The surface covered by this binder was a patchwork of helices and loops on a group I truncated hemoglobin from an uncultured Roseobacter species. It mixed aromatic and aliphatic side chains with histidines and charged residues.

Target sequence: MSSTFQKYGGFGAVSRVVLSFYEKVLDSDIVGHHFDGVDMPPLMDHQTKFVSALMGGPHAMTDDRLAHVHHALEITVAEFEEIVGLLSEAMREHGMAEADIRQVARDFEARRGFILRPGVQ

The binder was a 73-residue miniprotein with three helices.

Starting sequence: SRRLTREEFDEYAEEAYEYLREKGLVDDSDSARAGMYLLFYVPVNLAESMLGDPAEMTEEQARAQLEFQKANL

In silico complex, binder last:
């Protein structure tokens, strides 16, 4: 498996894709409502800094697991598909090849169970 | 590192959401909570996929994101 990261210029590329992705999410008629009550500018700044730290620096660690709170997630299949599409658009706008975009999309789809609850359509 | 279960993801994502809510950065609604779970999901999954490790988010990555958020927000 080749590293897509190295092909496209490292953490700078990942951070730009993430930022572009969130801009598209905020403008989306399908998923944007999930951010209506969210102060996004500091969070978007934080996300790009976190991605940079994840790719290039040590992670701070604590041994603190929260108690077992379970919530019904309100992300639908249609919303998840929109999210993957917007991510693909962001990657495409930043020059990623279609084969690499499809691989990232497949990886997101493989992990959809973290976001979608059984019975949410 | 150990792969994250669905239940463990929920635990870390909920703590991240509650922290942001306590800071006044996000409202107390199910819709906003869902948005914050998405923000918790995307950066690690994207970075790992681009690094060539597409399999699963690990507990260590989830904990690292939560701790980074607490230190910087």
């Amino acid at each position: 498996m080749s590293s897509t990261f190295q092909k496209y210029g490292g953490f700078g590329a990942v951070s730009r894709v993430v930022l572009s992705f969130y801009e598209k999410v905020l403008d989306s008629d399908i998923v944007g409502h999930h951010f209506d009550g969210v102060d996004m500018p500091p969070l978007m700044d934080h996300q790009t800094k976190f991605v940079s730290a994840l790719m290039g620096g040590p992670h701070a660690m604590t041994d603190d697991r929260l108690a077992h709170v379970h919530h019904a997630l309100e992300i639908t299949v249609a919303e998840f598909e929109e999210i993957v599409g917007l991510l693909s658009e962001a990657m495409r706008e930043h020059g990623m090849a279609e084969a690499d975009i499809r691989q990232v999309a497949r990886d997101f789809e493989a992990r959809r169970g973290f976001i979608l609850r059984p019975g949410v359509q | 590192s150990r792969r994250l279960t669905r239940e463990e993801f929920d635990e870390y994502a909920e703590e991240a959401y509650e922290y942001l809510r306590e800071k006044g950065l996000v409202d107390d609604s199910d819709s906003a909570r869902a948005g914050m779970y998405l923000l918790f999901y995307v950066p690690v999954n994207l970075a790992e996929s681009m690094l060539g490790d597409p399999a699963e988010m690990t507990e260590e990555q989830a904990r690292a994101q939560l701790e980074f958020q607490k230190a910087n927000l």

Every structure and outcome described here was predicted by computation, and none was measured. A script chose the swaps, making each mutant from the best binder so far, called the working design. All swaps were in the binder.

The first mutant, p.Glu67Asp/p.Gln69Ile, changed two helix 3 residues that had no consistent contact with the target. Predicted affinity increased, and this became the working design. Asp67 hydrogen-bonded to target Thr62, while Ile69 rested against target His46. Either swap, or both, may have helped attach helix 3.

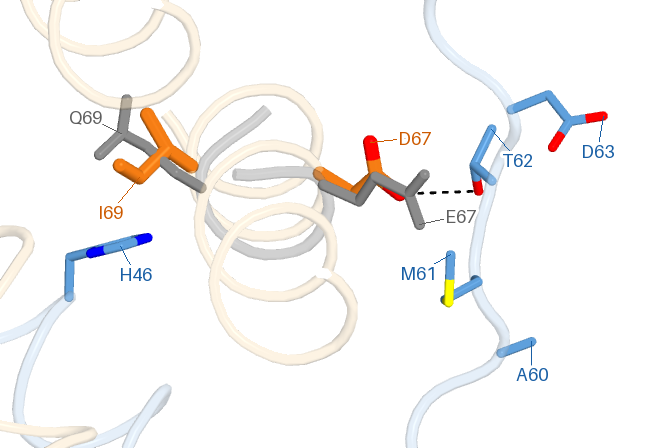
The p.Glu67Asp/p.Gln69Ile swaps near target His46 and Thr62, with old side chains gray, new ones orange and target residues blue. Dashes in these pictures mark polar contacts in a single prediction; the text follows the consensus of the predictions, so the two can differ.

In p.Leu20Phe/p.Leu25Tyr, aromatic rings replaced leucines that touched target Leu43 and Asp39, respectively. The predicted effect was negative. Phe20 still met Leu43, and Tyr25 kept the backbone hydrogen bond to Asp39 while also reaching target Pro42 and Leu43. The contacts did not explain the decline.

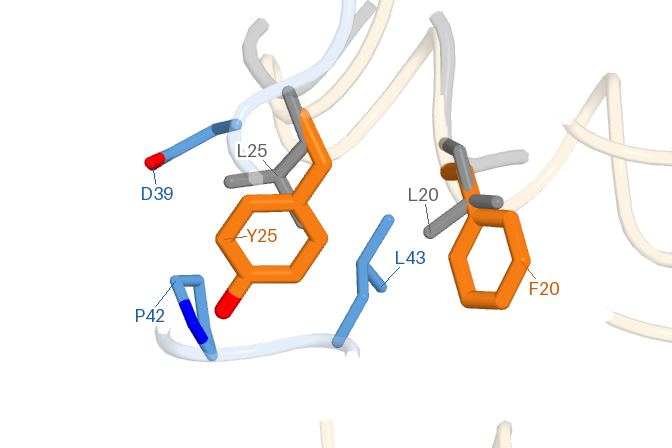
The p.Leu20Phe/p.Leu25Tyr swaps beside target Asp39, Pro42 and Leu43.

The swap p.Leu39Tyr enlarged a helix 2 residue that lay against target Tyr22 and Phe35 and hydrogen-bonded through its backbone to target Gln47. Predicted affinity decreased sharply. The binder could not be placed reliably, so there were no new contacts to inspect. Perhaps this version of the helix could not accommodate the ring.

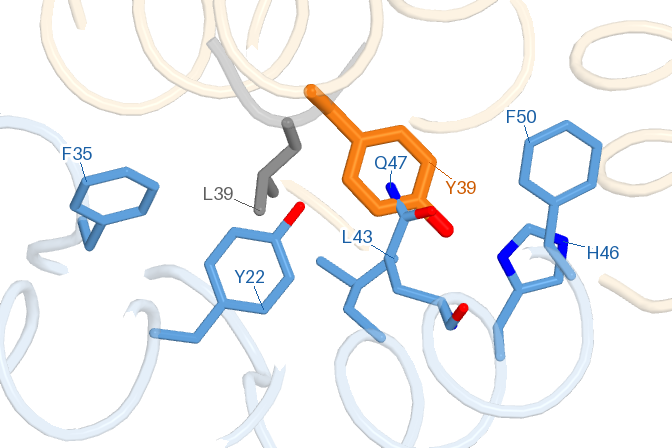
The p.Leu39Tyr mutant overlaid on the earlier pose, with target Tyr22, Phe35 and Gln47.

Next came p.Met50Phe/p.Arg63Glu. Met50, in a loop, touched target Phe5, Val14 and Met96, while Arg63, in helix 3, lay along target Met61, Thr62 and Asp64. Predicted affinity was lower. Phe50 retained the methionine's partners and added target Thr4, but Glu63 made no lasting contact. Placing an acid near an aspartate may have hurt, although the phenylalanine could also have contributed.

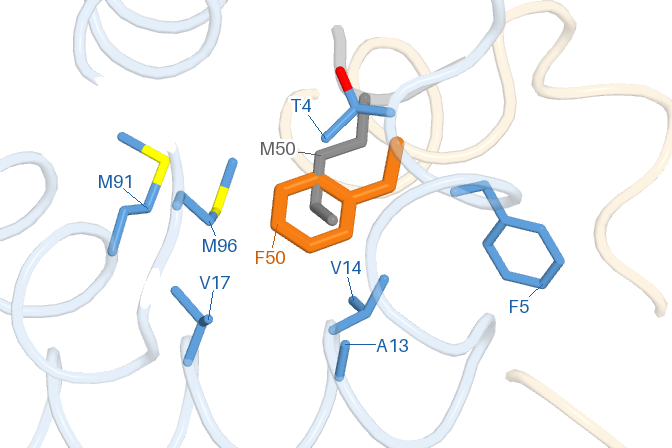
The p.Met50Phe swap among target Thr4, Phe5, Val14 and Met96.

The mutant p.Glu7Lys/p.Leu39Tyr reversed a helix 1 charge that only grazed target His68 and His70, and again replaced the leucine beside target Tyr22 and Phe35. The predicted effect was strongly negative. No dependable binding arrangement emerged, so the lysine apparently did nothing to offset the tyrosine.

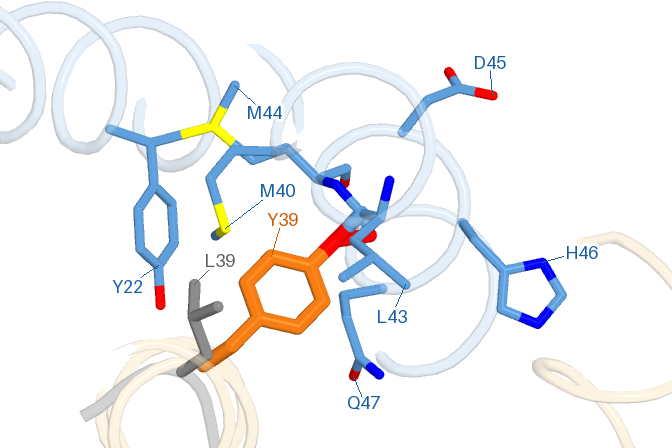
The p.Leu39Tyr swap with target Tyr22, Leu43, His46 and Gln47.

Three swaps arrived together in p.Glu11Asp/p.Arg63Asn/p.Gln65Leu. Glu11, in helix 1, had touched target Leu66, Ala67 and His68, Arg63 the target loop around Thr62, and Gln65 target Phe50. Predicted affinity decreased. The shorter Asp11 kept only His68, Asn63 left the loop, and Leu65 met target Phe11, Val14 and Ser15. The binder shifted and lost its backbone hydrogen bond to target Asp39, suggesting that the new contacts did not repay those surrendered.

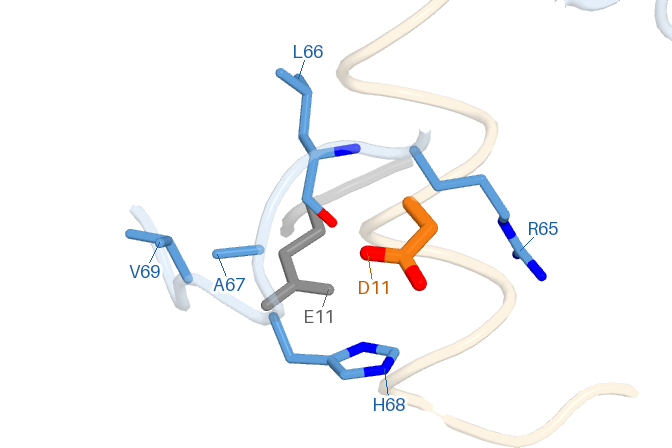
The p.Glu11Asp swap beside target Leu66, Ala67 and His68.

With p.Glu14Ser/p.Leu39Gln, the binder exchanged a helix 1 glutamate touching target His71 and the leucine touching target Tyr22 and Phe35. Predicted affinity was much lower. The complex was too uncertain to interpret. A polar amide plausibly suited those aromatic neighbours poorly, but the serine's role was not separated out.

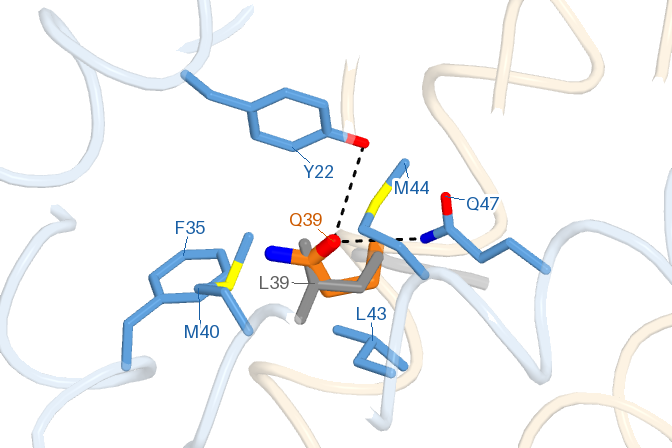
The p.Leu39Gln swap near target Tyr22, Phe35 and Leu43.

The combination p.Asp10Ala/p.Leu39Tyr/p.Pro43Ala changed that same leucine, an aspartate that skimmed target Val69 and His71, and a helix 2 proline against target Gln47. The predicted effect was positive, and all three swaps entered the working design. Tyr39 sat against target Tyr22, Leu43 and Gln47, adding hydrogen bonds to target His46 and the Leu43 backbone. Ala10 touched Val69, and Ala43 met Gln47 and target Phe50.

Proline constrains a helix and cannot donate a backbone hydrogen bond. Removing one a turn away may have let the tyrosine settle, though Ala10 could also have mattered. A swap that was costly alone had become part of an improvement.

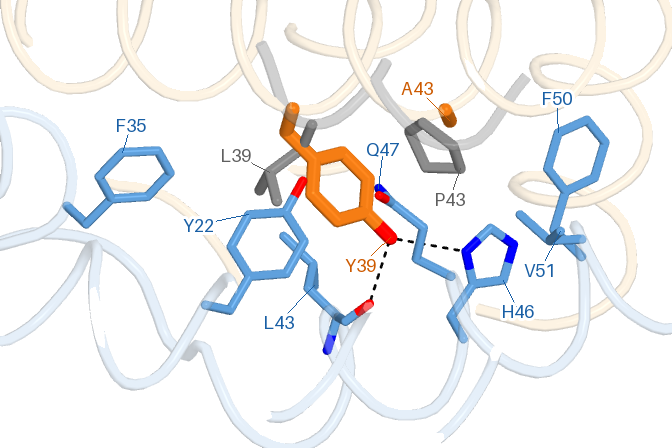
The p.Leu39Tyr/p.Pro43Ala swaps with target Tyr22, Leu43, His46, Gln47 and Phe50.

In helix 2, p.Tyr37Lys replaced a ring lying against target Leu73 and Ile115. Predicted affinity was essentially unchanged, so the tyrosine stayed. Lys37 kept Ile115 and formed a salt bridge with target Glu74, but lost Leu73, while binder Glu11 lost target His68. The gains and losses may have cancelled.

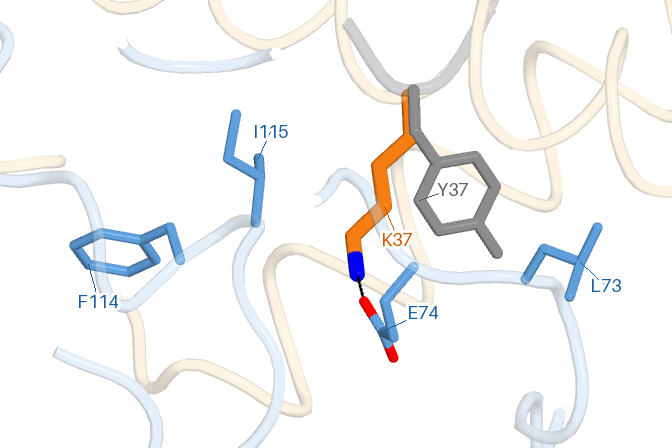
The p.Tyr37Lys swap beside target Leu73, Glu74 and Ile115.

The mutant p.Tyr12Met/p.Met36Gly altered a helix 1 contact with target Leu66 and a helix 2 contact with target Phe35, Val38 and Leu43. A large decrease in predicted affinity followed. Met12 still reached Leu66, whereas Gly36 had no stable partner. Glycine was the likelier cause, since it both removed nonpolar packing and tends to destabilize helices.

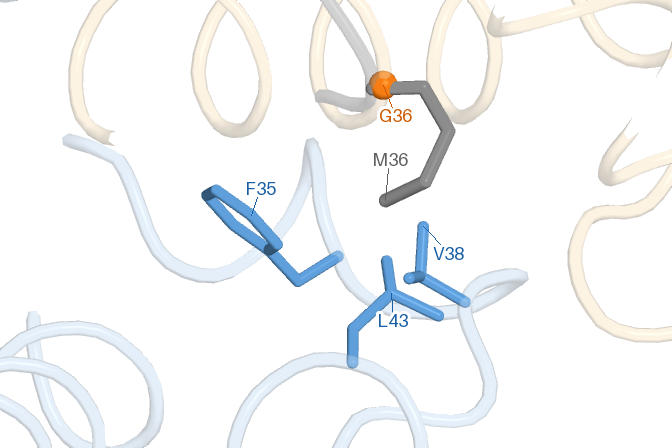
The p.Met36Gly swap facing target Phe35, Val38 and Leu43.

In p.Tyr39Trp/p.Ala64Val, two side chains grew: the tyrosine among target Tyr22, Leu43, His46 and Gln47, and a helix 3 alanine that scarcely reached target Phe50. Predicted affinity was higher, and both swaps were carried forward. Trp39 kept the hydrogen bonds to Leu43 and Gln47 and traded the one to His46 for packing. Val64 met target His59 and Met61. Fuller packing at either site could have supplied the gain.

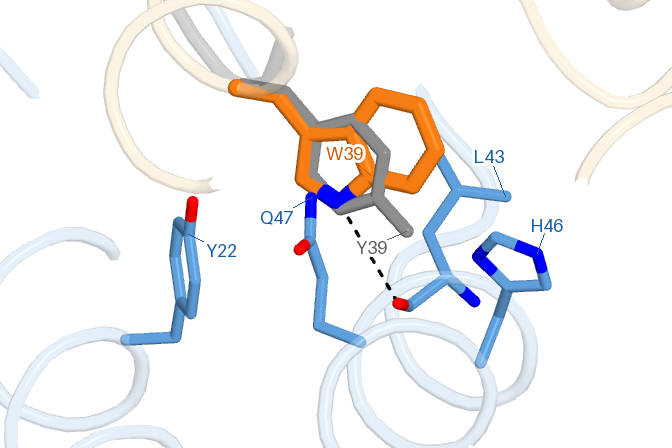
The p.Tyr39Trp swap among target Tyr22, Leu43, His46 and Gln47.

The next mutant was p.Asn45His/p.Arg63Glu/p.Phe68Tyr. Asn45 had contacted target Phe108 and Arg111, Arg63 the target loop from Met61 to Asp64, and Phe68 target His46, Lys49, Phe50 and Ala53. Predicted affinity decreased greatly. His45 and Tyr68 retained those partners, but Glu63 again lost hold of the loop. Repulsion from target Asp63 and Asp64 was a plausible cause, though the other swaps could have shared the cost.

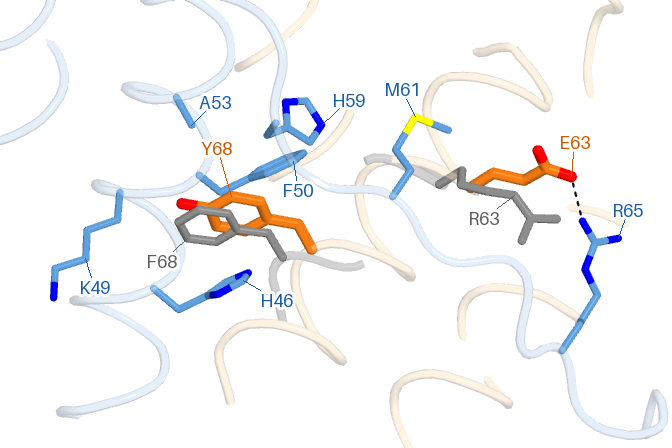
The p.Arg63Glu/p.Phe68Tyr swaps with target His46, Lys49, Phe50 and Met61.

The pair p.Arg6Tyr/p.Trp39His replaced a helix 1 arginine, hydrogen-bonded to the backbone of target Gly113 and Leu116, and the tryptophan beside target Leu43 and His46. Its predicted effect was strongly negative. Tyr6 touched target Leu73 and Phe114 but made neither hydrogen bond. His39 gained a bond to target Tyr22 while losing those to target Leu43 and Gln47, along with the His46 packing. Either set of losses could have been responsible.

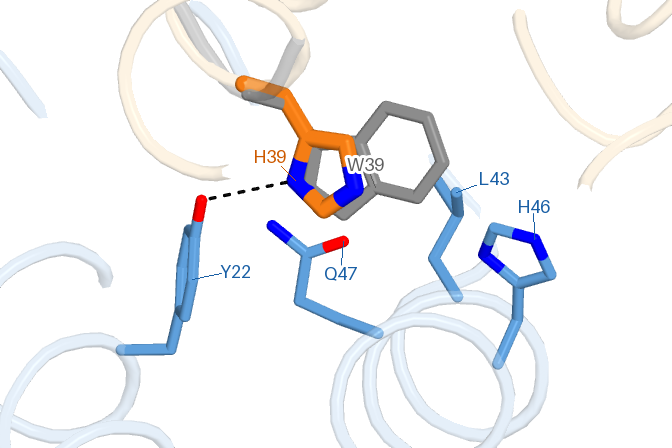
The p.Trp39His swap near target Tyr22, Leu43, His46 and Gln47.

On its own, p.Phe9Leu changed a helix 1 residue that leaned on target Phe114. Predicted affinity was far lower, and the binder's placement became unreliable. Because leucine is also hydrophobic, the result suggested that the ring's size or flat shape mattered.

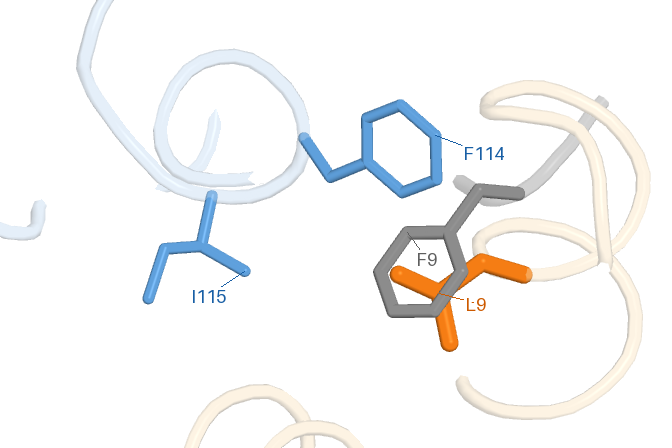
The p.Phe9Leu swap beside target Phe114 and Ile115.

The mutant p.Trp39Tyr/p.Tyr41Phe changed the tryptophan beside target Leu43 and a tyrosine nestled among target Phe80, Phe108, Arg111, Phe114 and Ile115. The predicted effect was neutral, leaving the working design as it was. Tyr39 kept the hydrogen bond to Leu43, and Phe41 kept most of its packing but lost the hydrogen bonds to the target backbone. The ring at position 41 therefore seemed more important than its hydroxyl.

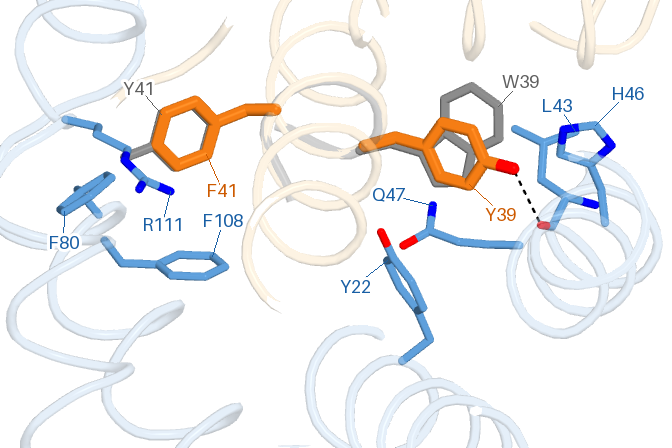
The p.Trp39Tyr/p.Tyr41Phe swaps with target Tyr22, Leu43, Phe80 and Phe108.

In helix 3, p.Asp67Thr replaced the aspartate hydrogen-bonded to target Thr62. Predicted affinity hardly moved, and the swap was not kept. Thr67 touched target Met61, binder Arg63 lost several loop contacts, and binder Lys70 formed a salt bridge with target Asp64. This loop appeared to accept more than one arrangement.

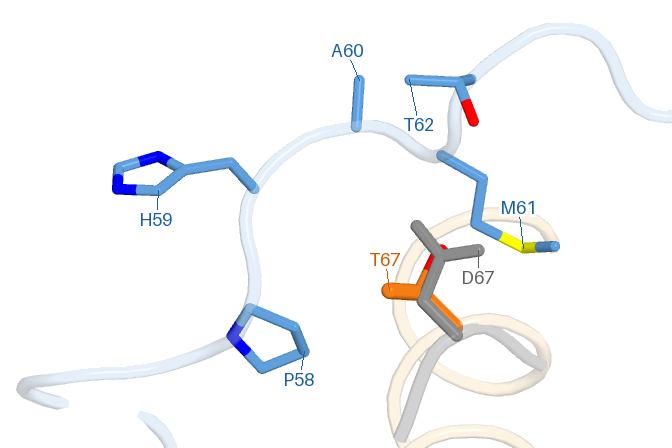
The p.Asp67Thr swap near target Met61 and Thr62.

At the start of helix 2, p.Asp30Glu/p.Ser31Asn changed an aspartate with no regular partner and a serine hydrogen-bonded to target His34. Predicted affinity stayed about level, so neither swap was adopted. Glu30 brushed target His71, and Asn31 hydrogen-bonded to target His33 and His34. The added polar contacts may only have replaced similar bonds to water.

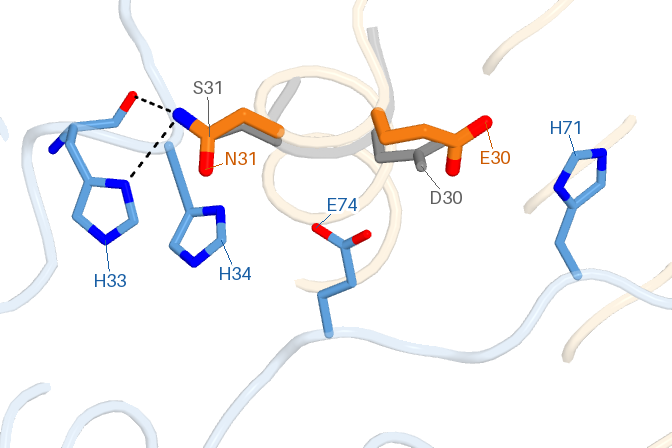
The p.Asp30Glu/p.Ser31Asn swaps with target His33, His34 and His71.

The swap p.Leu51Ala shortened a loop residue that had no persistent target contact. Predicted affinity increased, and the mutant became the working design. Ala51 only grazed target Met1, but binder Leu46, Ala47 and Val64 gained contacts with target Leu87, Leu54 and Phe50, respectively, as a few others disappeared. The benefit was probably indirect, perhaps through neighbours settling differently.

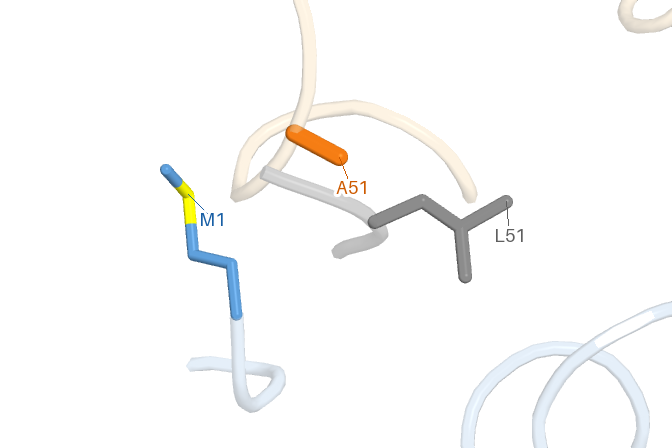
The p.Leu51Ala swap near target Met1, with the old binder overlaid on the new pose.

That mutant was the best design overall, with much higher predicted affinity than the start and a confidently modelled interface. It carried p.Asp10Ala/p.Leu39Trp/p.Pro43Ala/p.Leu51Ala/p.Ala64Val/p.Glu67Asp/p.Gln69Ile.

Final sequence: SRRLTREEFAEYAEEAYEYLREKGLVDDSDSARAGMYLWFYVAVNLAESMAGDPAEMTEEQARVQLDFIKANL

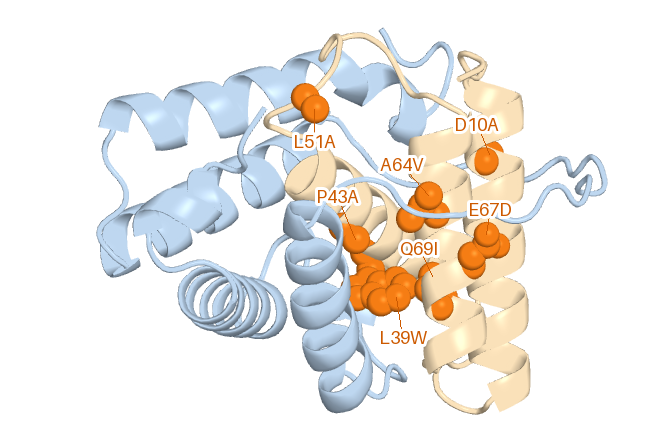
The final complex, with the target pale blue, the binder pale orange and side chains that differ from the start as orange spheres.

For this target, the predictions favored a largely hydrophobic helix 2 at the heart of the interface. Binder Met36 covered target Phe35, Val38 and Leu43, while an aromatic ring at position 41 joined Val42 and Leu46 around target Phe108. Position 39 suited tryptophan or tyrosine, each able to pack on target Tyr22 and hydrogen-bond to the target Leu43 backbone. That preference was seen only with alanines at binder positions 10 and 43.

Around this core, the favored helix 1 kept Phe9 against target Phe114 and Arg6 bonded to the nearby target backbone. The favored helix 3 offered nonpolar Val64 and Ile69 to target Phe50 and His46, and Arg63 with aspartate or threonine at position 67 to the target loop around Thr62. In the binder's connecting loop, alanine was preferred to leucine at position 51.

The predictions argued most directly against leucine at binder position 9 and against tyrosine at 39 without the accompanying alanines. Evidence from combined swaps also discouraged glycine at 36, glutamine or histidine at 39, and replacing the arginines at 6 and 63. Extra polar contacts at positions 31 and 37 brought no predicted gain.